Student: What is the target, and where does the binder sit?

Tutor: It is RaiA, a ribosome-associated translation inhibitor from Bacteroidota. The binder, a nanobody, is modelled against a set of strands and the helix beside them.

Student: Here are the sequences, numbered sequentially rather than by an antibody scheme.

Target: MVIDFQSTNFKADRKLLDFISSKLAKLDHFHDRIVNATVYMKVDHVPDKNNKTLEIKINVADTQLFVTEHDRTFEAATDNALMALKNQLVKYKNRQVSS

Starting nanobody: QVQLVESGGGLVQAGGSLRLSCAASGRTSSIKRVGWFRQAQGKEREFVATISIAFGNTYYTNSVKGRFTISRDDATNTVYLQMNSLKPEDTAIYYCAADLSRTGYLTGDPDDFDYWGQGTQVTVSS

Predicted structure:
Amino acid sequence: MVIDFQSTNFKADRKLLDFISSKLAKLDHFHDRIVNATVYMKVDHVPDKNNKTLEIKINVADTQLFVTEHDRTFEAATDNALMALKNQLVKYKNRQVSS
Amino acid sequence: QVQLVESGGGLVQAGGSLRLSCAASGRTSSIKRVGWFRQAQGKEREFVATISIAFGNTYYTNSVKGRFTISRDDATNTVYLQMNSLKPEDTAIYYCAADLSRTGYLTGDPDDFDYWGQGTQVTVSS
């Protein structure tokens, strides 16, 4: 899977990028038709500790899926995003089978 | 609950421009993206454009790419569709829709959108 990272107003360190990459690689194990992903990251300029926003776009064969998450850390947002994407991929697969 | 009100439709000559507005009210903090759809007489409702709220990422159907621009004013909770180089084929009722789901299809499946406006007519004469 090819992953493009786009961070806004902060520098994502290599440990964070490696963490996200390893988590997204587990989606390939779940679904073998994932082509690529784009990961958008920003830190909101608010006093709330829940100020990390993550959005992931994935290309899966002939469709494109997205998830958006807001959390205290990018790592937590990534874990929540993967859970949501797995559920959406199950729904996508079931739509194709149950027609 | 979210309420959406479209405005800015009308009659325009081919090659002309219109700007549609979609004003959102109610529990708008739950909106994850806003989309424009259109329905021509005798046809199914089709995807036009979407904008994500978090990052402002946009996606367009191919027939409008380069001619239409979706944008958002965060201060007013208003989403715009700037339509340039209009063609008679663009004649339709244009609908604004809000998706509150954290996941979905980028191409904007109408079934993924939770709230809909009443629509605004756009008529492009030759």

Tutor: Every structure and binding change here is a computed prediction, not an observation. Each variant is built on the best design so far and compared with it.

Student: Give me a call on G104D with L106D: keep, cut, or indifferent?

Tutor: Cut; predicted binding worsens sharply. In CDR3, Gly104 and Leu106 make backbone hydrogen bonds to the target's Phe66 and Gln64, and the leucine also rests against those residues and target Lys57. The variant has no reliable placement. Burying carboxylates along this strand is probably costly, though neither substitution can be blamed alone.

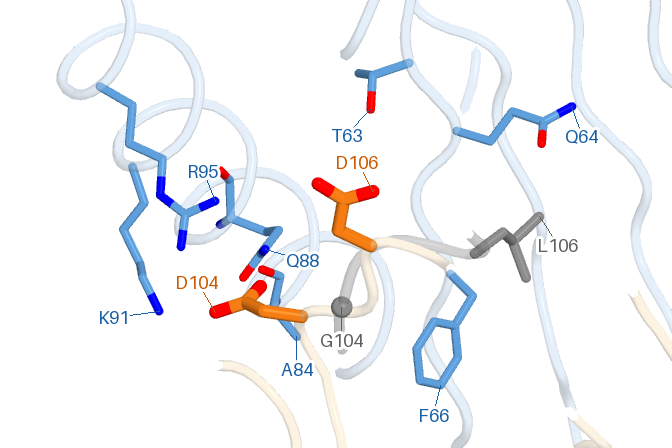
G104D and L106D laid onto the earlier pose near target Gln64 and Phe66, with old side chains gray, new ones orange and target residues blue. Dashes in these pictures mark polar contacts in a single prediction; the description keeps to bonds found in a majority of the models.

Student: How would you describe the impact of A54E on binding?

Tutor: Negative, most likely. Ala54 in CDR2 hydrogen-bonds through its backbone to target Lys42. Glutamate keeps that bond, adds a salt bridge to the lysine and touches target Thr53, Thr68 and His70. But it nears the target's negative Asp44, and binder Lys32 loses contact with Thr68. Those costs may outweigh the gains.

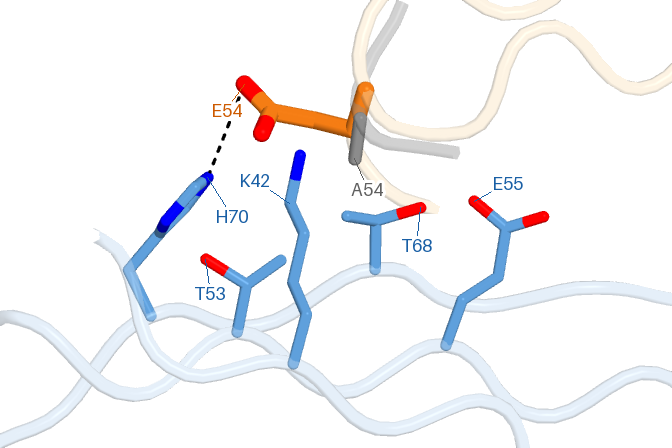
A54E among target Lys42, Thr53, Thr68 and His70.

Student: Can you tell me whether F55L damages the interface?

Tutor: Yes, binding likely suffers. Phe55 in CDR2 spreads over the target's Tyr40, Met41, Lys42, Thr53 and Glu55. Leucine no longer reaches Met41 or Thr53, suggesting that this patch needs the ring's breadth.

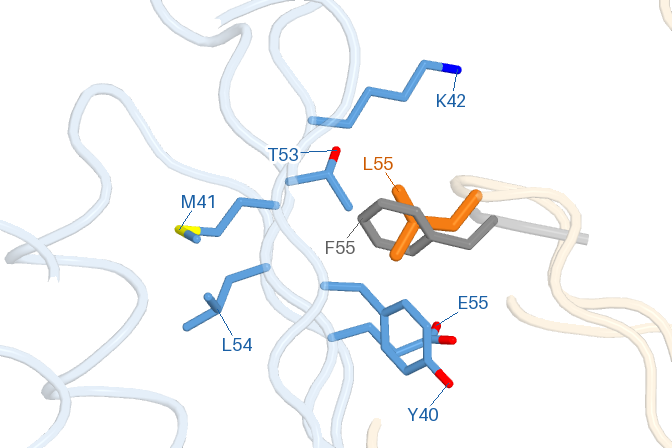
F55L against target Tyr40, Met41, Lys42, Thr53 and Glu55.

Student: Does Y105R with D112W leave binding intact?

Tutor: No, the pair is predicted to impair it. In CDR3, Tyr105 lies against the target's Thr63, Leu65 and Arg95, hydrogen-bonding to the last, while Asp112 has no consistent partner. The variant's position is uncertain. An arginine beside Arg95 could be repelled, but the tryptophan may also contribute.

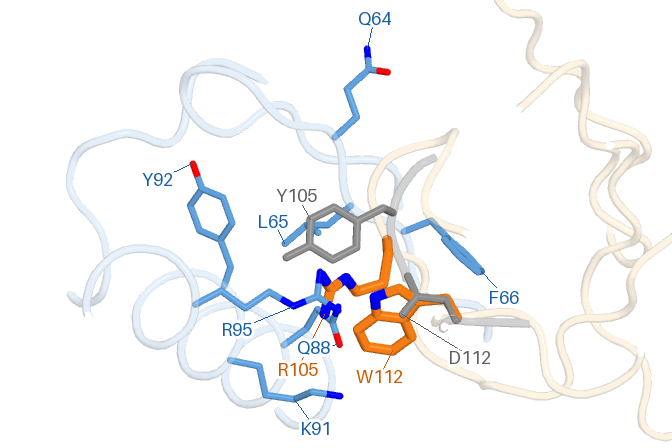
Y105R and D112W laid onto the earlier pose, with target Leu65, Tyr92 and Arg95.

Student: Keep, cut, or indifferent on F55Q?

Tutor: Cut; modelled binding falls steeply, and no dependable pose emerges. Polar glutamine does worse than leucine in place of the binder's ring, so the patch around target Tyr40 seems to need nonpolar character as well as size.

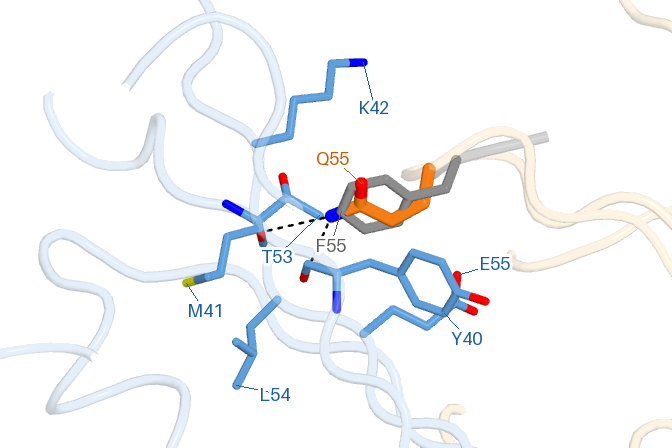
F55Q with target Tyr40, Met41, Lys42 and Thr53.

Student: What is the impact of Y59K with D99N?

Tutor: Negative, most likely. Tyr59 in CDR2 only grazes target Gln64, and Asp99 in CDR3 only grazes target Phe66, yet the variant cannot be placed with confidence. Such light contacts don't explain the loss.

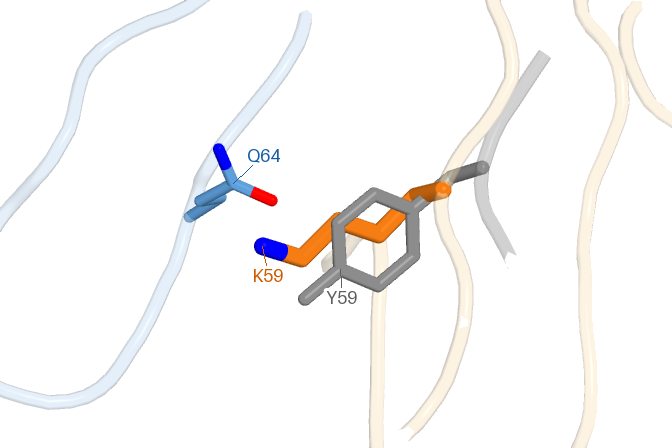
Y59K beside target Gln64.

Student: Does N57L damage the interface?

Tutor: No, it likely benefits binding. Asn57 in CDR2 touches target Tyr40 and hydrogen-bonds to target Glu55. Leucine gives up the bond but stays against the tyrosine, where a nonpolar side chain is plausibly a better neighbour. This becomes the best design so far.

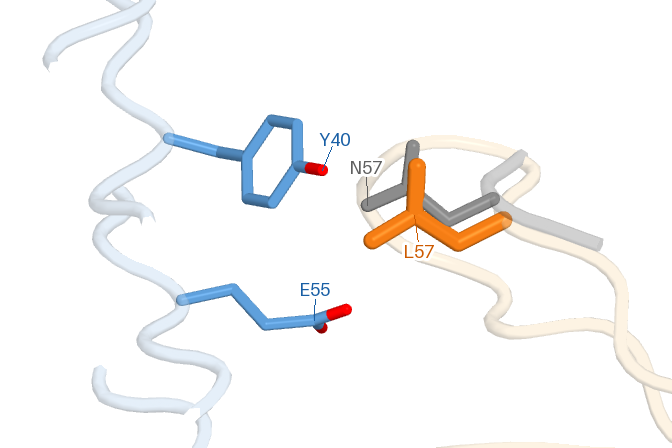
N57L beside target Tyr40 and Glu55.

Student: Does L106P leave binding intact?

Tutor: No, it is predicted to impair it severely. The binder's Leu106 covers target Lys57, Gln64 and Phe66 and pairs its backbone with Gln64. Proline loses all of that, touching target Leu65 and Gln88 instead, and binder Lys32 leaves target Thr68. Proline has no backbone NH and restricts the chain, which probably disrupts the pairing.

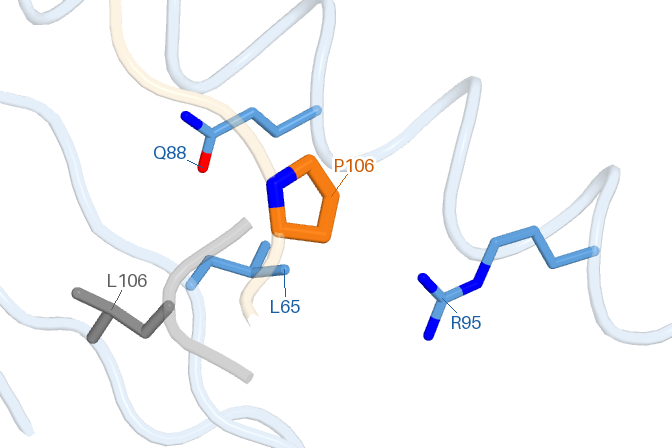
L106P with the old binder laid onto the new pose, near target Leu65, Gln88 and Arg95.

Student: And your call on T107Q?

Tutor: Keep; predicted binding improves. Neither threonine nor glutamine at this CDR3 position holds a lasting contact with the target, so the contacts don't explain the gain. The best design so far now carries N57L and T107Q.

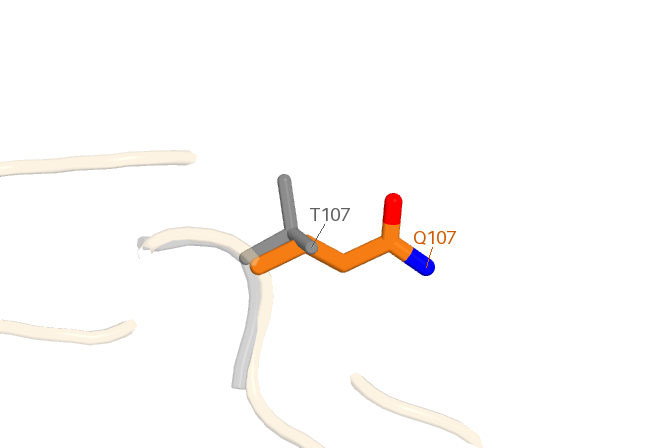
T107Q, with no target residue close enough to be drawn.

Student: How would you describe the impact of R102K?

Tutor: Negligible, most likely. Arg102 in CDR3 makes a backbone hydrogen bond to target Thr68 and a salt bridge to target Glu69. Lysine preserves both, losing only some packing against the glutamate, so either positive side chain seems to serve. Arginine stays.

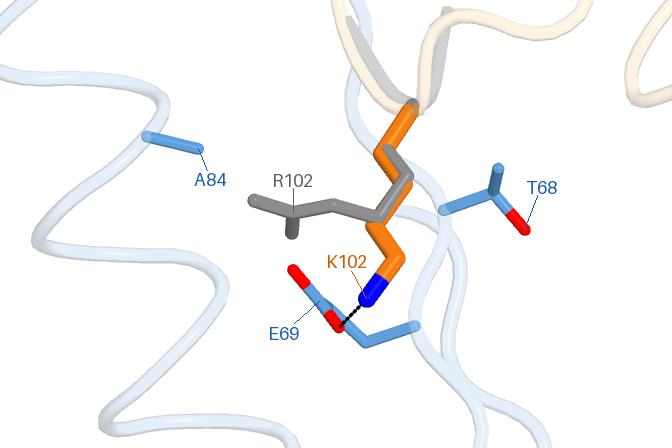
R102K beside target Thr68 and Glu69.

Student: Can you tell me whether L57R with R102Q damages the interface?

Tutor: Yes, binding likely suffers. Leu57, which in this design touches target Tyr40 and Glu55, becomes an arginine that hydrogen-bonds to Tyr40 but approaches the target's own Lys57. Gln102 keeps the backbone bond and touches target Ala84, but trades the Glu69 salt bridge for a hydrogen bond. Binder Ser52 also loses its bond to Glu55. Repulsion, the weaker partner for Glu69, or both could be responsible.

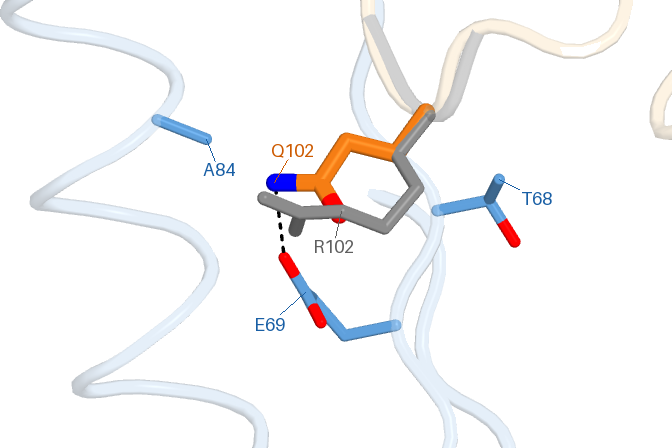
R102Q with target Thr68, Glu69 and Ala84.

Student: Does T103L leave binding intact?

Tutor: Yes, essentially untouched in the prediction. Thr103 in CDR3 hydrogen-bonds to the backbone of target Phe66 and touches target Val67. Leucine drops the bond and extends to Ala84 and Gln88 on the target's helix, while binder Asp109 loses its salt bridge to target Arg95. Gains and losses may cancel, and the substitution is not retained.

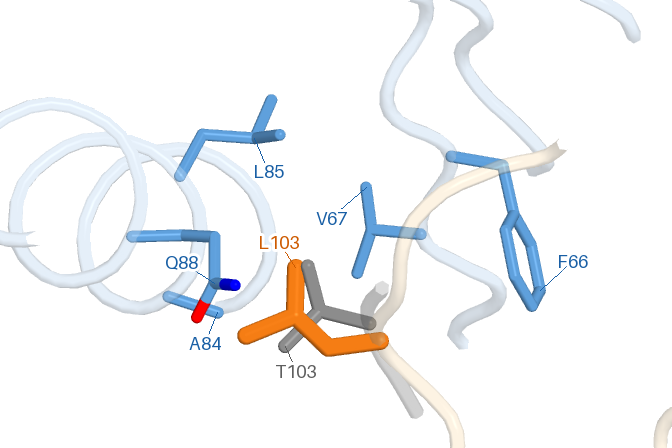
T103L among target Phe66, Val67, Ala84 and Gln88.

Student: Keep, cut, or indifferent on S52T with T103V?

Tutor: Keep; computed binding improves. In CDR2, Thr52 retains serine's hydrogen bond to target Glu55 and adds packing against it and Phe66. Val103 gives up threonine's hydrogen bond and touches target Val67, Ala84 and Gln88. Leucine reaches the same residues without a gain, so the benefit could come from valine's compact shape, from Thr52, or from both. The pair joins the best design so far.

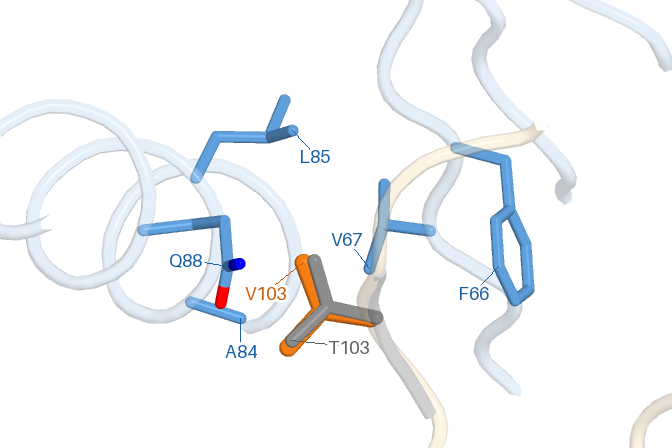
T103V among target Phe66, Val67, Ala84 and Gln88.

Student: What is the impact of K32H?

Tutor: Negligible, most likely. In this design, Lys32 in CDR1 has no persistent contact with the target. Histidine leans against target Thr68, but that apparently adds little, so lysine stays.

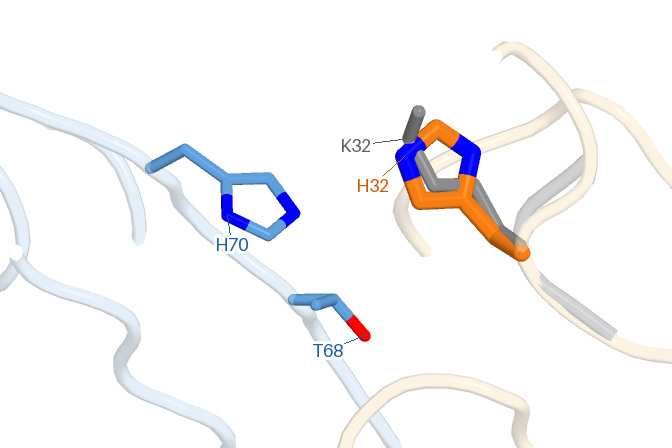
K32H near target Thr68 and His70.

Student: Does Y105L damage the interface?

Tutor: No, binding likely holds. The binder's Tyr105 now lies against target Thr63, Leu65, Tyr92 and Arg95, whereas leucine reaches only Leu65. That nonpolar contact may be the part that matters. With no gain, tyrosine stays.

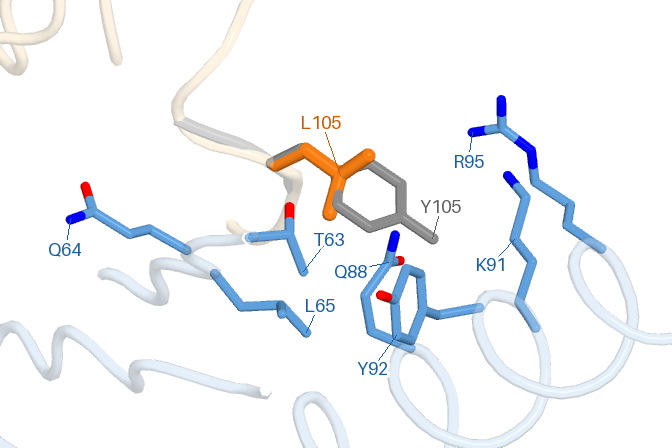
Y105L among target Thr63, Leu65, Tyr92 and Arg95.

Student: Does G104P leave binding intact?

Tutor: No, it is predicted to impair it badly, and the nanobody finds no trustworthy pose. Proline cannot donate a backbone hydrogen bond, so it probably breaks the pairing of binder Gly104 with target Phe66. The large loss in the Asp104 variant also fits a site with little room for a side chain, though that variant has a second substitution.

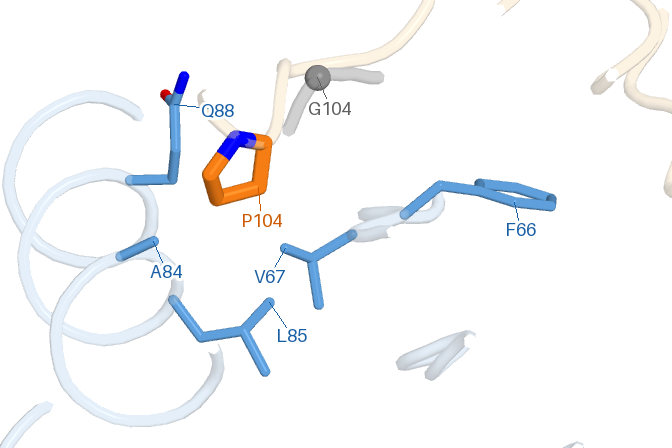
G104P with target Phe66, Val67, Ala84 and Gln88.

Student: Which design comes out best overall?

Tutor: The one carrying S52T, N57L, T103V and T107Q. Its predicted binding is far better than the starting nanobody's, and its interface is modelled with confidence.

Final nanobody: QVQLVESGGGLVQAGGSLRLSCAASGRTSSIKRVGWFRQAQGKEREFVATITIAFGLTYYTNSVKGRFTISRDDATNTVYLQMNSLKPEDTAIYYCAADLSRVGYLQGDPDDFDYWGQGTQVTVSS

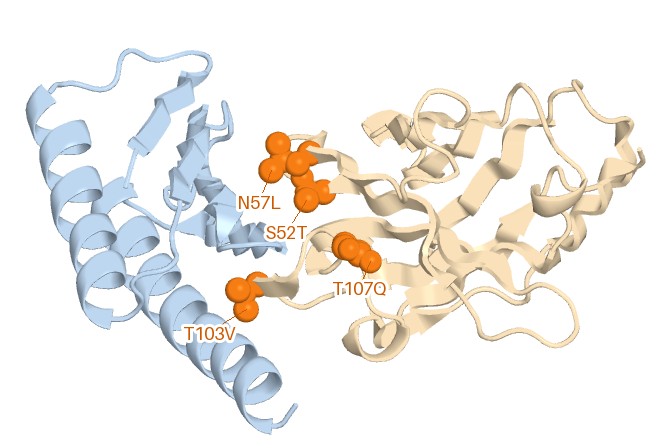
The whole final complex, with the target pale blue, the binder pale orange and side chains that differ from the start as orange spheres.

Student: So what does this target want from a binder?

Tutor: The predictions favor a CDR3 whose backbone pairs with the target's strand, with binder positions 102, 104 and 106 bonding to Thr68, Phe66 and Gln64. That suggests a positive side chain at 102 for target Glu69, glycine at 104 and leucine at 106. Position 105 accepts tyrosine or leucine against target Leu65.

In CDR2, they favor a broad aromatic ring at 55 and leucine at 57, both against target Tyr40, and a small alanine at 54. Threonine at 52 and valine at 103 are favored as a pair, and glutamine at 107 helps for reasons the contacts don't reveal.

They disfavor proline at binder 104 or 106, aspartates at both, and a smaller or polar residue at 55. They also suggest caution with charges that land near like charges on the target, such as Asp44 or Lys57, even when a new bond comes with them.